# Fitting a minibinder to the RNA-binding protein Hfq

The edge of a protein strand poses an awkward chemical problem. Its backbone groups need hydrogen bonds to replace the water a binder displaces, while the side chains around them need partners of matching shape and polarity. This site on the RNA-binding protein Hfq combined strands with neighboring helices and loops, and a series of mutants of a 71-residue minibinder was ranked against it. All structures and binding effects here were computed, not measured.

Target sequence: MSKGQTLQEPFLNALRKERIPVSIYLVNGIKLQGQIDSFDQFVVLLKNTVSQMVYKHAISTIVPSRPVKLAMPEDMQPED

Starting binder: SPGIQMFFVYDDNPRIMARAAEVAIRQLRQLYREELAKARSERDRRELRRQFRAALRFLRRELAAARRALQ

In the starting model, a binder loop ran alongside an Hfq strand, making backbone hydrogen bonds to target S60 and I62. The binder's first helix lay across target Y25, V27, S60 and V63. Each mutant was compared with its parent, the best design up to that point, and all mutations were in the binder.

## 1. F7D/Q27M

Binder F7 rested against target Q8 and F11 and paired its backbone with I62, while binder Q27 touched and hydrogen-bonded to target Y25. With both replaced, predicted binding was much weaker. No reliable pose emerged, though burying a charged aspartate beside an aromatic ring would plausibly be costly.

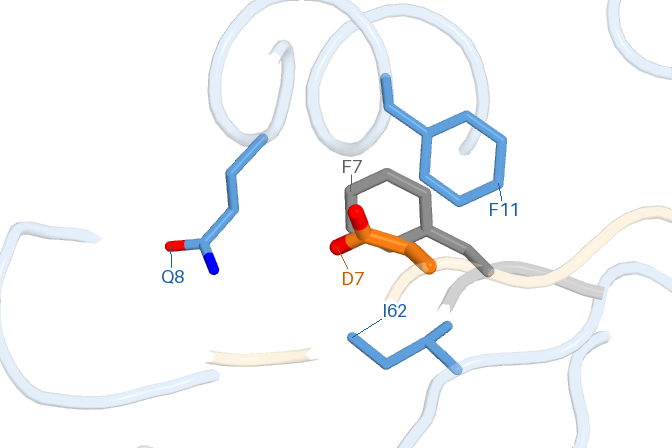
F7D near target Q8, F11 and I62, with the old side chain in gray, the new one in orange and target residues in blue. Here and below, any dashes link polar atoms that lie close in one sampled model; the text follows the consensus of the predictions, so the two can differ.

## 2. V9L/R19V

Binder V9 sat against target I59 and S60, and binder R19 hydrogen-bonded to the backbone of target V27. This mutant was expected to be a weaker binder, and its placement was uncertain. Valine cannot supply arginine's side-chain hydrogen bond, and leucine branches differently from valine, so either mutation could have contributed.

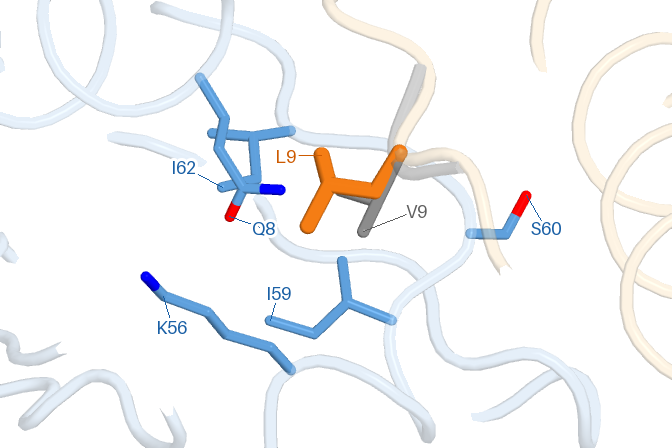
V9L among target Q8, K56, I59, S60 and I62.

## 3. Q5L/F8Y

In the binder loop, Q5 touched target P64 and V68 and hydrogen-bonded to the V68 backbone, while binder F8 leaned on target T61. The pair was predicted to be very harmful. Without a trustworthy pose, the loss of glutamine's amide was one possible cause and the added tyrosine hydroxyl another.

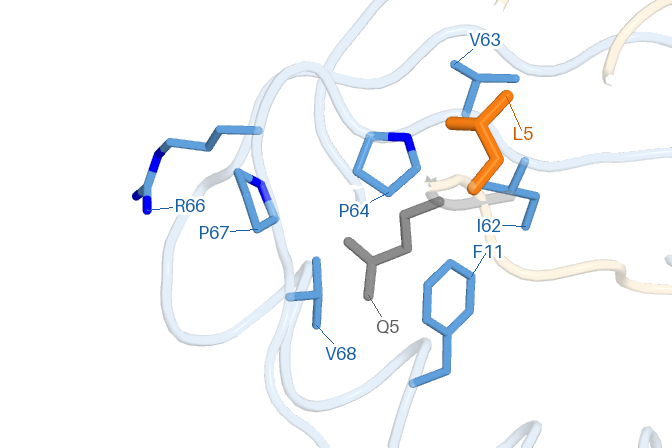
Q5L beside target F11, P64, P67 and V68.

## 4. V9T/A20Q

Binder V9 and A20 both contacted target S60 and hydrogen-bonded to it through their backbones, with V9 also reaching target I59. Predicted binding was far weaker, and the complex could not be modelled with confidence. Both mutations put polar groups where small nonpolar side chains had been, perhaps without partners to compensate for lost water.

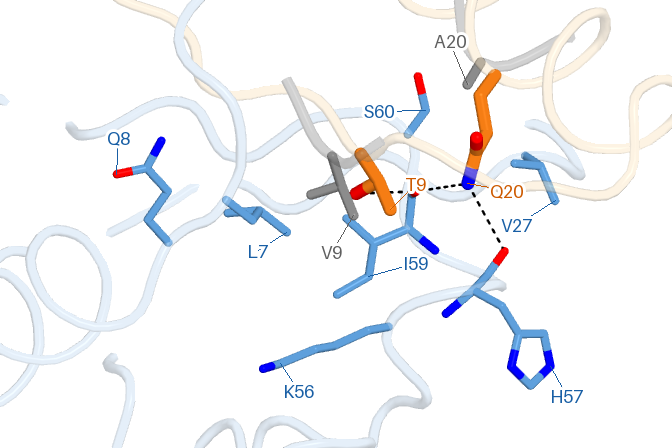
V9T/A20Q with target Q8, V27, K56, H57, I59 and S60.

## 5. L31V/A54I

Binder L31 lay against target V63, whereas A54, in the binder's second helix, had no lasting contact with Hfq. The mutations were predicted to be harmful and left the pose unsettled. Valine may have fallen short of V63, or isoleucine may have crowded the binder's own fold.

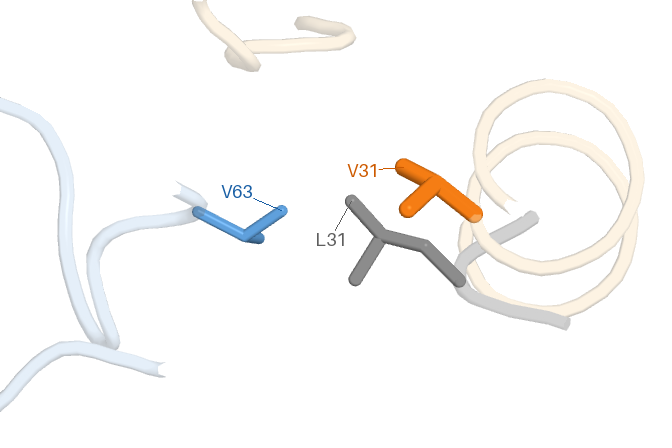
L31V next to target V63.

## 6. V23T

V23, on the binder's first helix, nestled against target V27 and S60. Predicted binding was weaker with threonine there. No dependable structure was available, but the swap roughly preserves shape while trading a methyl for a hydroxyl, suggesting that this spot preferred a nonpolar surface.

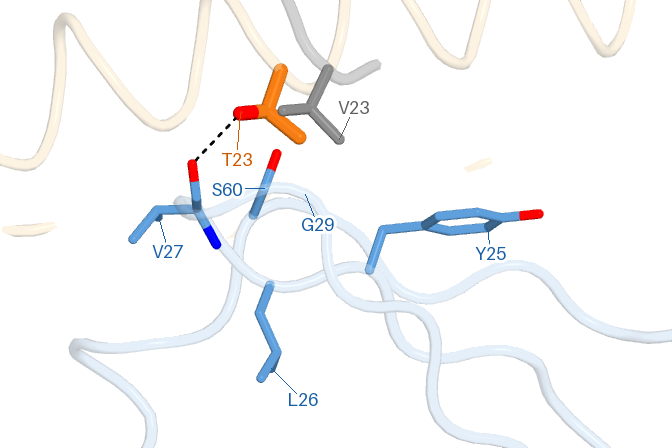
V23T near target Y25, L26, V27 and S60.

## 7. Q5V/R57H

Binder Q5 met target P64 and hydrogen-bonded to the backbone of target V68, while binder R57 made no consistent contact. The mutant was expected to be a weaker binder. Its position on Hfq was unclear, but valine, like leucine, lacks an amide to form that bond, making position 5 the likelier cause.

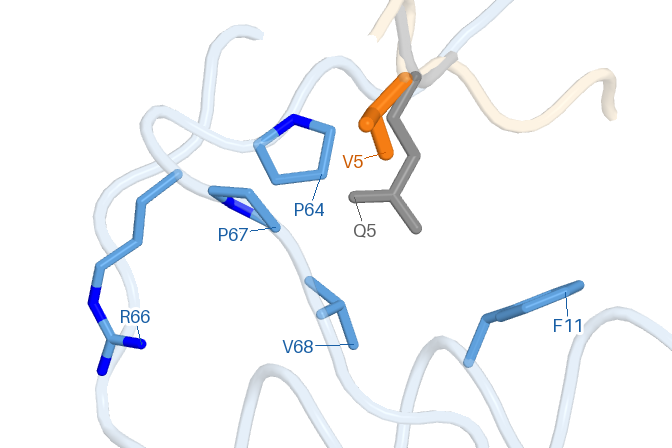
Q5V alongside target F11, P64, P67 and V68.

## 8. D11L/Q27L

Leucines replaced binder D11, which touched target H57, and binder Q27, the hydrogen-bonding partner of target Y25. Together they were predicted to be harmful. No convincing pose was available to explain why, but simply making these polar positions greasy was evidently not enough.

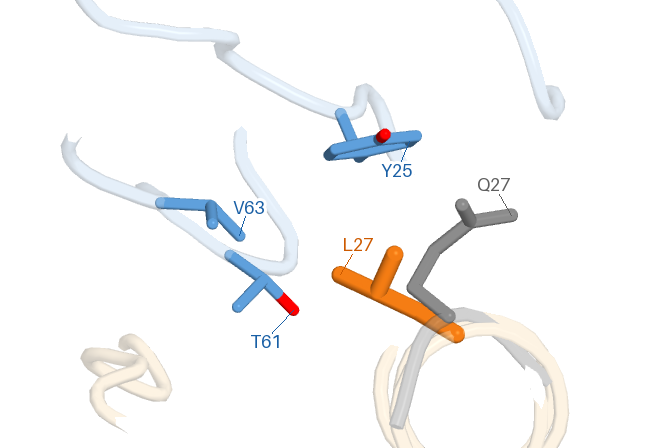
Q27L with target Y25, T61 and V63.

## 9. F7L/Q27A

Binder F7, against target Q8 and F11, and binder Q27, against target Y25, both became smaller. Predicted binding was much stronger, and this mutant became the parent.

L7 kept the old contacts, added packing against target L12 and I62, and gained a hydrogen bond from its backbone to target T61. A27 still touched Y25, though without the hydrogen bond. Elsewhere, binder Q5 reached target F11 and P67, and binder A24 met target T61. Less bulk may have let the loop and helix settle more snugly, although neither mutation could be credited alone.

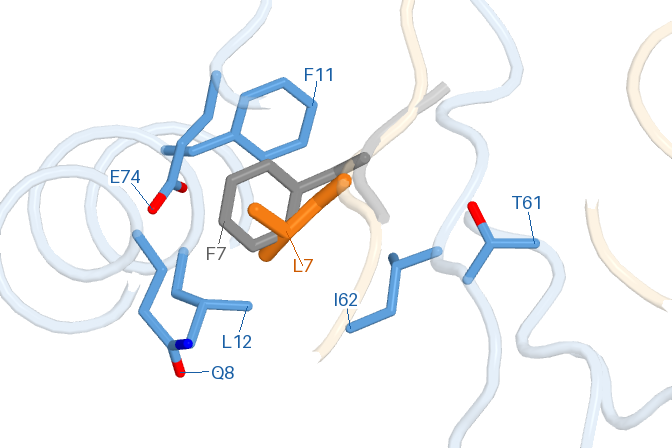
F7L among target Q8, F11, L12, T61 and I62.

## 10. L7V

Binder L7 spanned target Q8, F11, L12 and I62. Shortening it to valine was predicted to be harmful. The backbone hydrogen bonds survived, but V7 packed only against F11, so leucine's extra reach probably mattered for filling the space between the target's helix and strand.

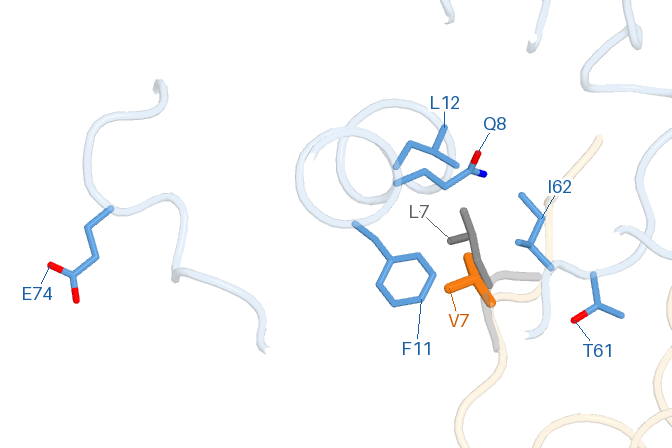
L7V near target Q8, F11, L12 and I62.

## 11. F8L/V9I

In this parent, binder F8 only grazed target S60 and T61, while binder V9 touched target K56 and I59 and paired its backbone with S60. The mutant was expected to be a stronger binder, and both mutations were carried forward.

L8 remained peripheral, whereas I9 added packing against target Q8 and S60. Binder M6 lost its contact with target T61, and binder L7 its packing against target I62. Isoleucine extends valine while keeping the branching that suits strand-like backbones, a plausible benefit that could not be separated from F8L.

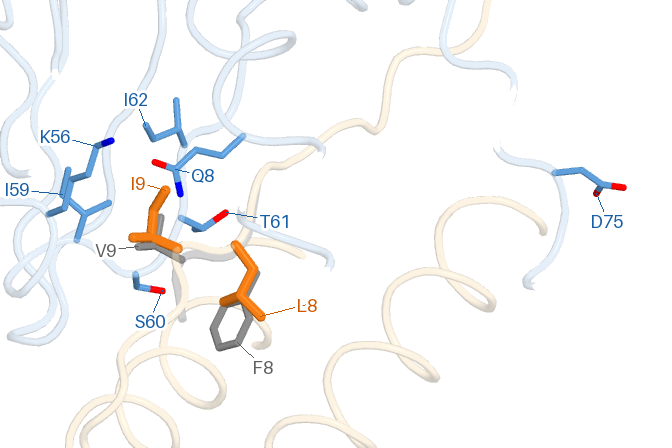
F8L/V9I beside target Q8, K56, I59, S60 and T61.

## 12. A20K

Binder A20 touched only target S60, to which its backbone also hydrogen-bonded. Lysine here was predicted to be helpful, giving a new parent.

K20 retained those interactions, stretched along target V27, H57 and I59, and hydrogen-bonded to the backbones of target K56, H57 and I59. Both parts of lysine probably contributed: its hydrocarbon stem can cover nonpolar surface, while its charged tip can donate hydrogen bonds to carbonyl oxygens near the end of a helix.

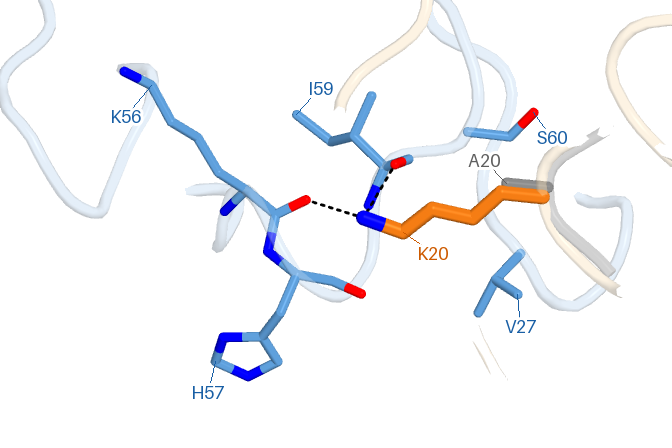
A20K with target V27, K56, H57, I59 and S60.

## 13. L7F/K20R

Binder L7 contacted target Q8, F11 and L12, and binder K20 lay along target V27, H57, I59 and S60. Enlarging both made predicted binding far weaker.

F7 kept F11 and reached target L70, but lost Q8 and L12. R20 preserved the hydrogen bonds yet packed only against S60, and binder Q5, I9 and Y10 also shed contacts. The bulkier residues may have fitted less closely, even with their hydrogen bonds intact.

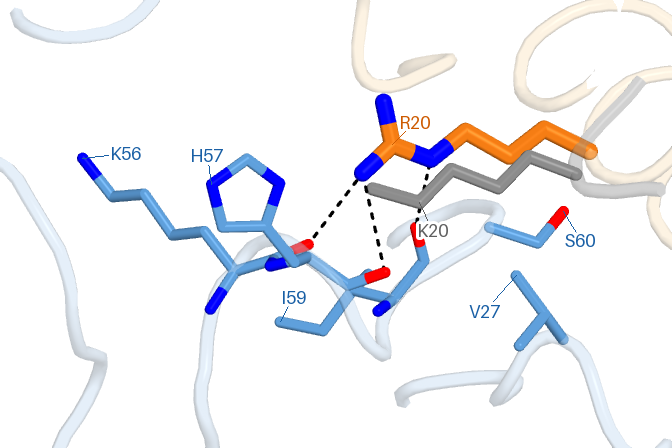
K20R near target V27, K56, H57, I59 and S60.

## 14. Q5L/L8S

Binder Q5 now touched target F11, P64, P67 and V68 and hydrogen-bonded to the V68 backbone, while binder L8 merely brushed target S60 and T61. This mutant was expected to be a much weaker binder.

L5 retained only F11, S8 stayed marginal, and binder Y10 lost target G4. Releasing the target loop around V68 was the most visible explanation, though serine may also have loosened the binder.

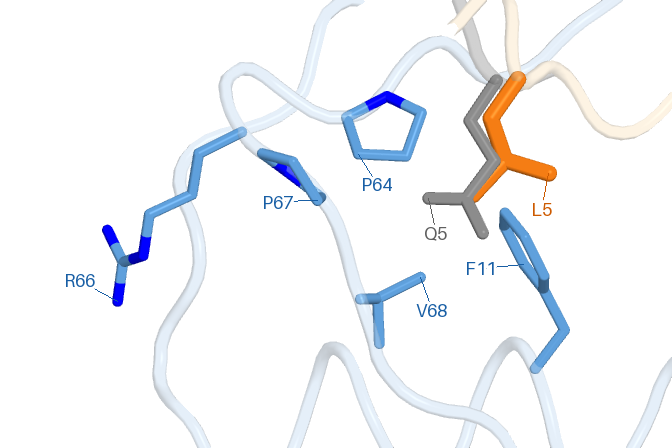
Q5L with target F11, P64, R66, P67 and V68.

## 15. D44E

D44, in the binder's second helix, had no persistent contact with Hfq. Glutamate was predicted to be harmless but offered no clear gain, so the parent stayed. E44 also remained off the interface with the same charge, and a new contact between binder I16 and target H57 made no evident difference.

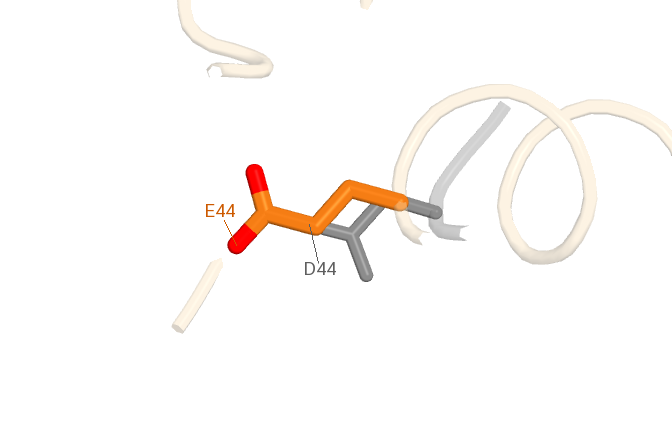
D44E, with no target residue close enough to be drawn.

## 16. Y10F

Binder Y10 rested on target G4 and target Q5. Removing its hydroxyl left predicted binding about the same, and the mutation was not kept. F10 touched only G4, suggesting that the hydroxyl and the contact with target Q5 contributed little.

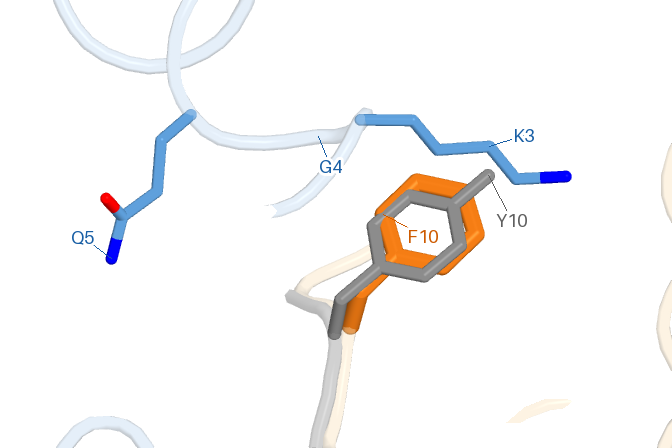
Y10F beside target K3, G4 and Q5.

## 17. K20Q/V23A

Binder K20 and V23 both contacted target V27 and S60, and the lysine also hydrogen-bonded to the target backbone at K56, H57 and I59. Replacing both was predicted to be very harmful.

Q20 lost its packing against H57 and I59 and its hydrogen bonds to H57 and S60, while A23 no longer reached S60. New contacts from binder Y10 to target Q8 and binder I16 to target H57 did not compensate. The shorter side chains probably left this patch poorly covered.

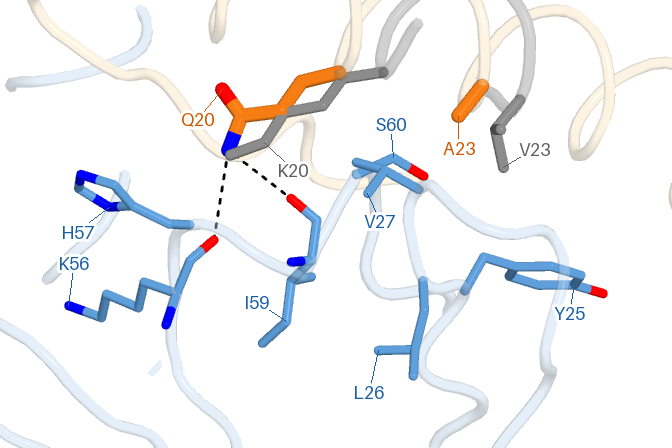
K20Q/V23A among target V27, K56, H57, I59 and S60.

## 18. G3W

Binder G3 only skimmed target P67. With tryptophan there, predicted binding was essentially unchanged, and the parent was retained. W3 spread across target P64, S65, R66 and P67, so the contacts alone did not explain the outcome.

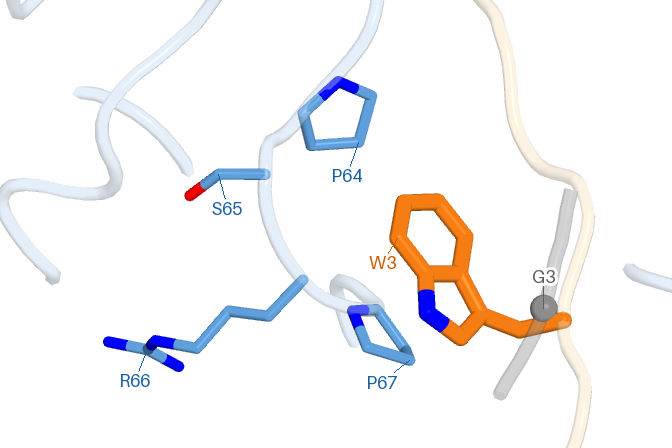
G3W alongside target P64, S65, R66 and P67.

## What Hfq asked of a binder

The best design was mutant 12, carrying F7L/F8L/V9I/A20K/Q27A. Its predicted binding was much stronger than that of the start, and its interface was modelled with confidence.

Final binder: SPGIQMLLIYDDNPRIMARKAEVAIRALRQLYREELAKARSERDRRELRRQFRAALRFLRRELAAARRALQ

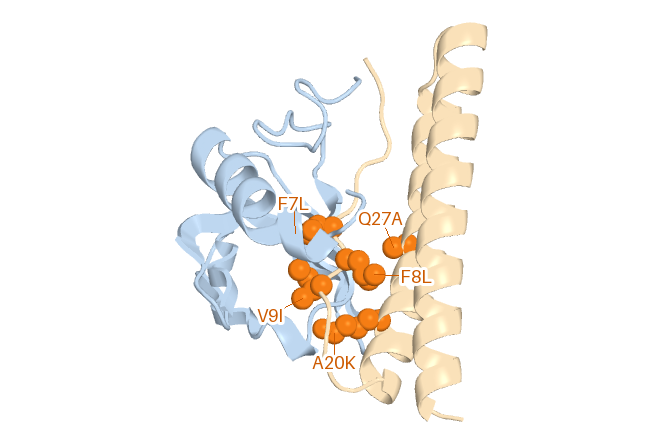
The final complex, with Hfq in pale blue, the binder in pale orange and side chains that differ from the start as orange spheres.

The predictions favored a binder loop whose backbone paired with target I62 and S60 through positions 7 and 9. Leucine suited position 7, reaching target Q8, F11 and L12. Valine there appeared too short, and mutants introducing aspartate or restoring phenylalanine fared poorly. Isoleucine at 9, tested together with leucine at 8, covered target K56 and I59. Glutamine at binder position 5 held the backbone of target V68, and every mutant replacing it was predicted to bind more weakly, although each carried a second mutation.

On the binder's first helix, the predictions favored lysine at 20 for its combination of packing and hydrogen bonds, which neither arginine nor glutamine fully reproduced in the modelled pairs. Nonpolar residues completed that face: valine at 23 against target V27, alanine at 27 against target Y25, and leucine at 31 against target V63.

Mutations at binder positions 3, 10 and 44 made little difference. At the central positions, the predictions argued against putting polar groups into nonpolar contacts, removing side chains that hydrogen-bonded to the target backbone, and changing size at the expense of a close fit.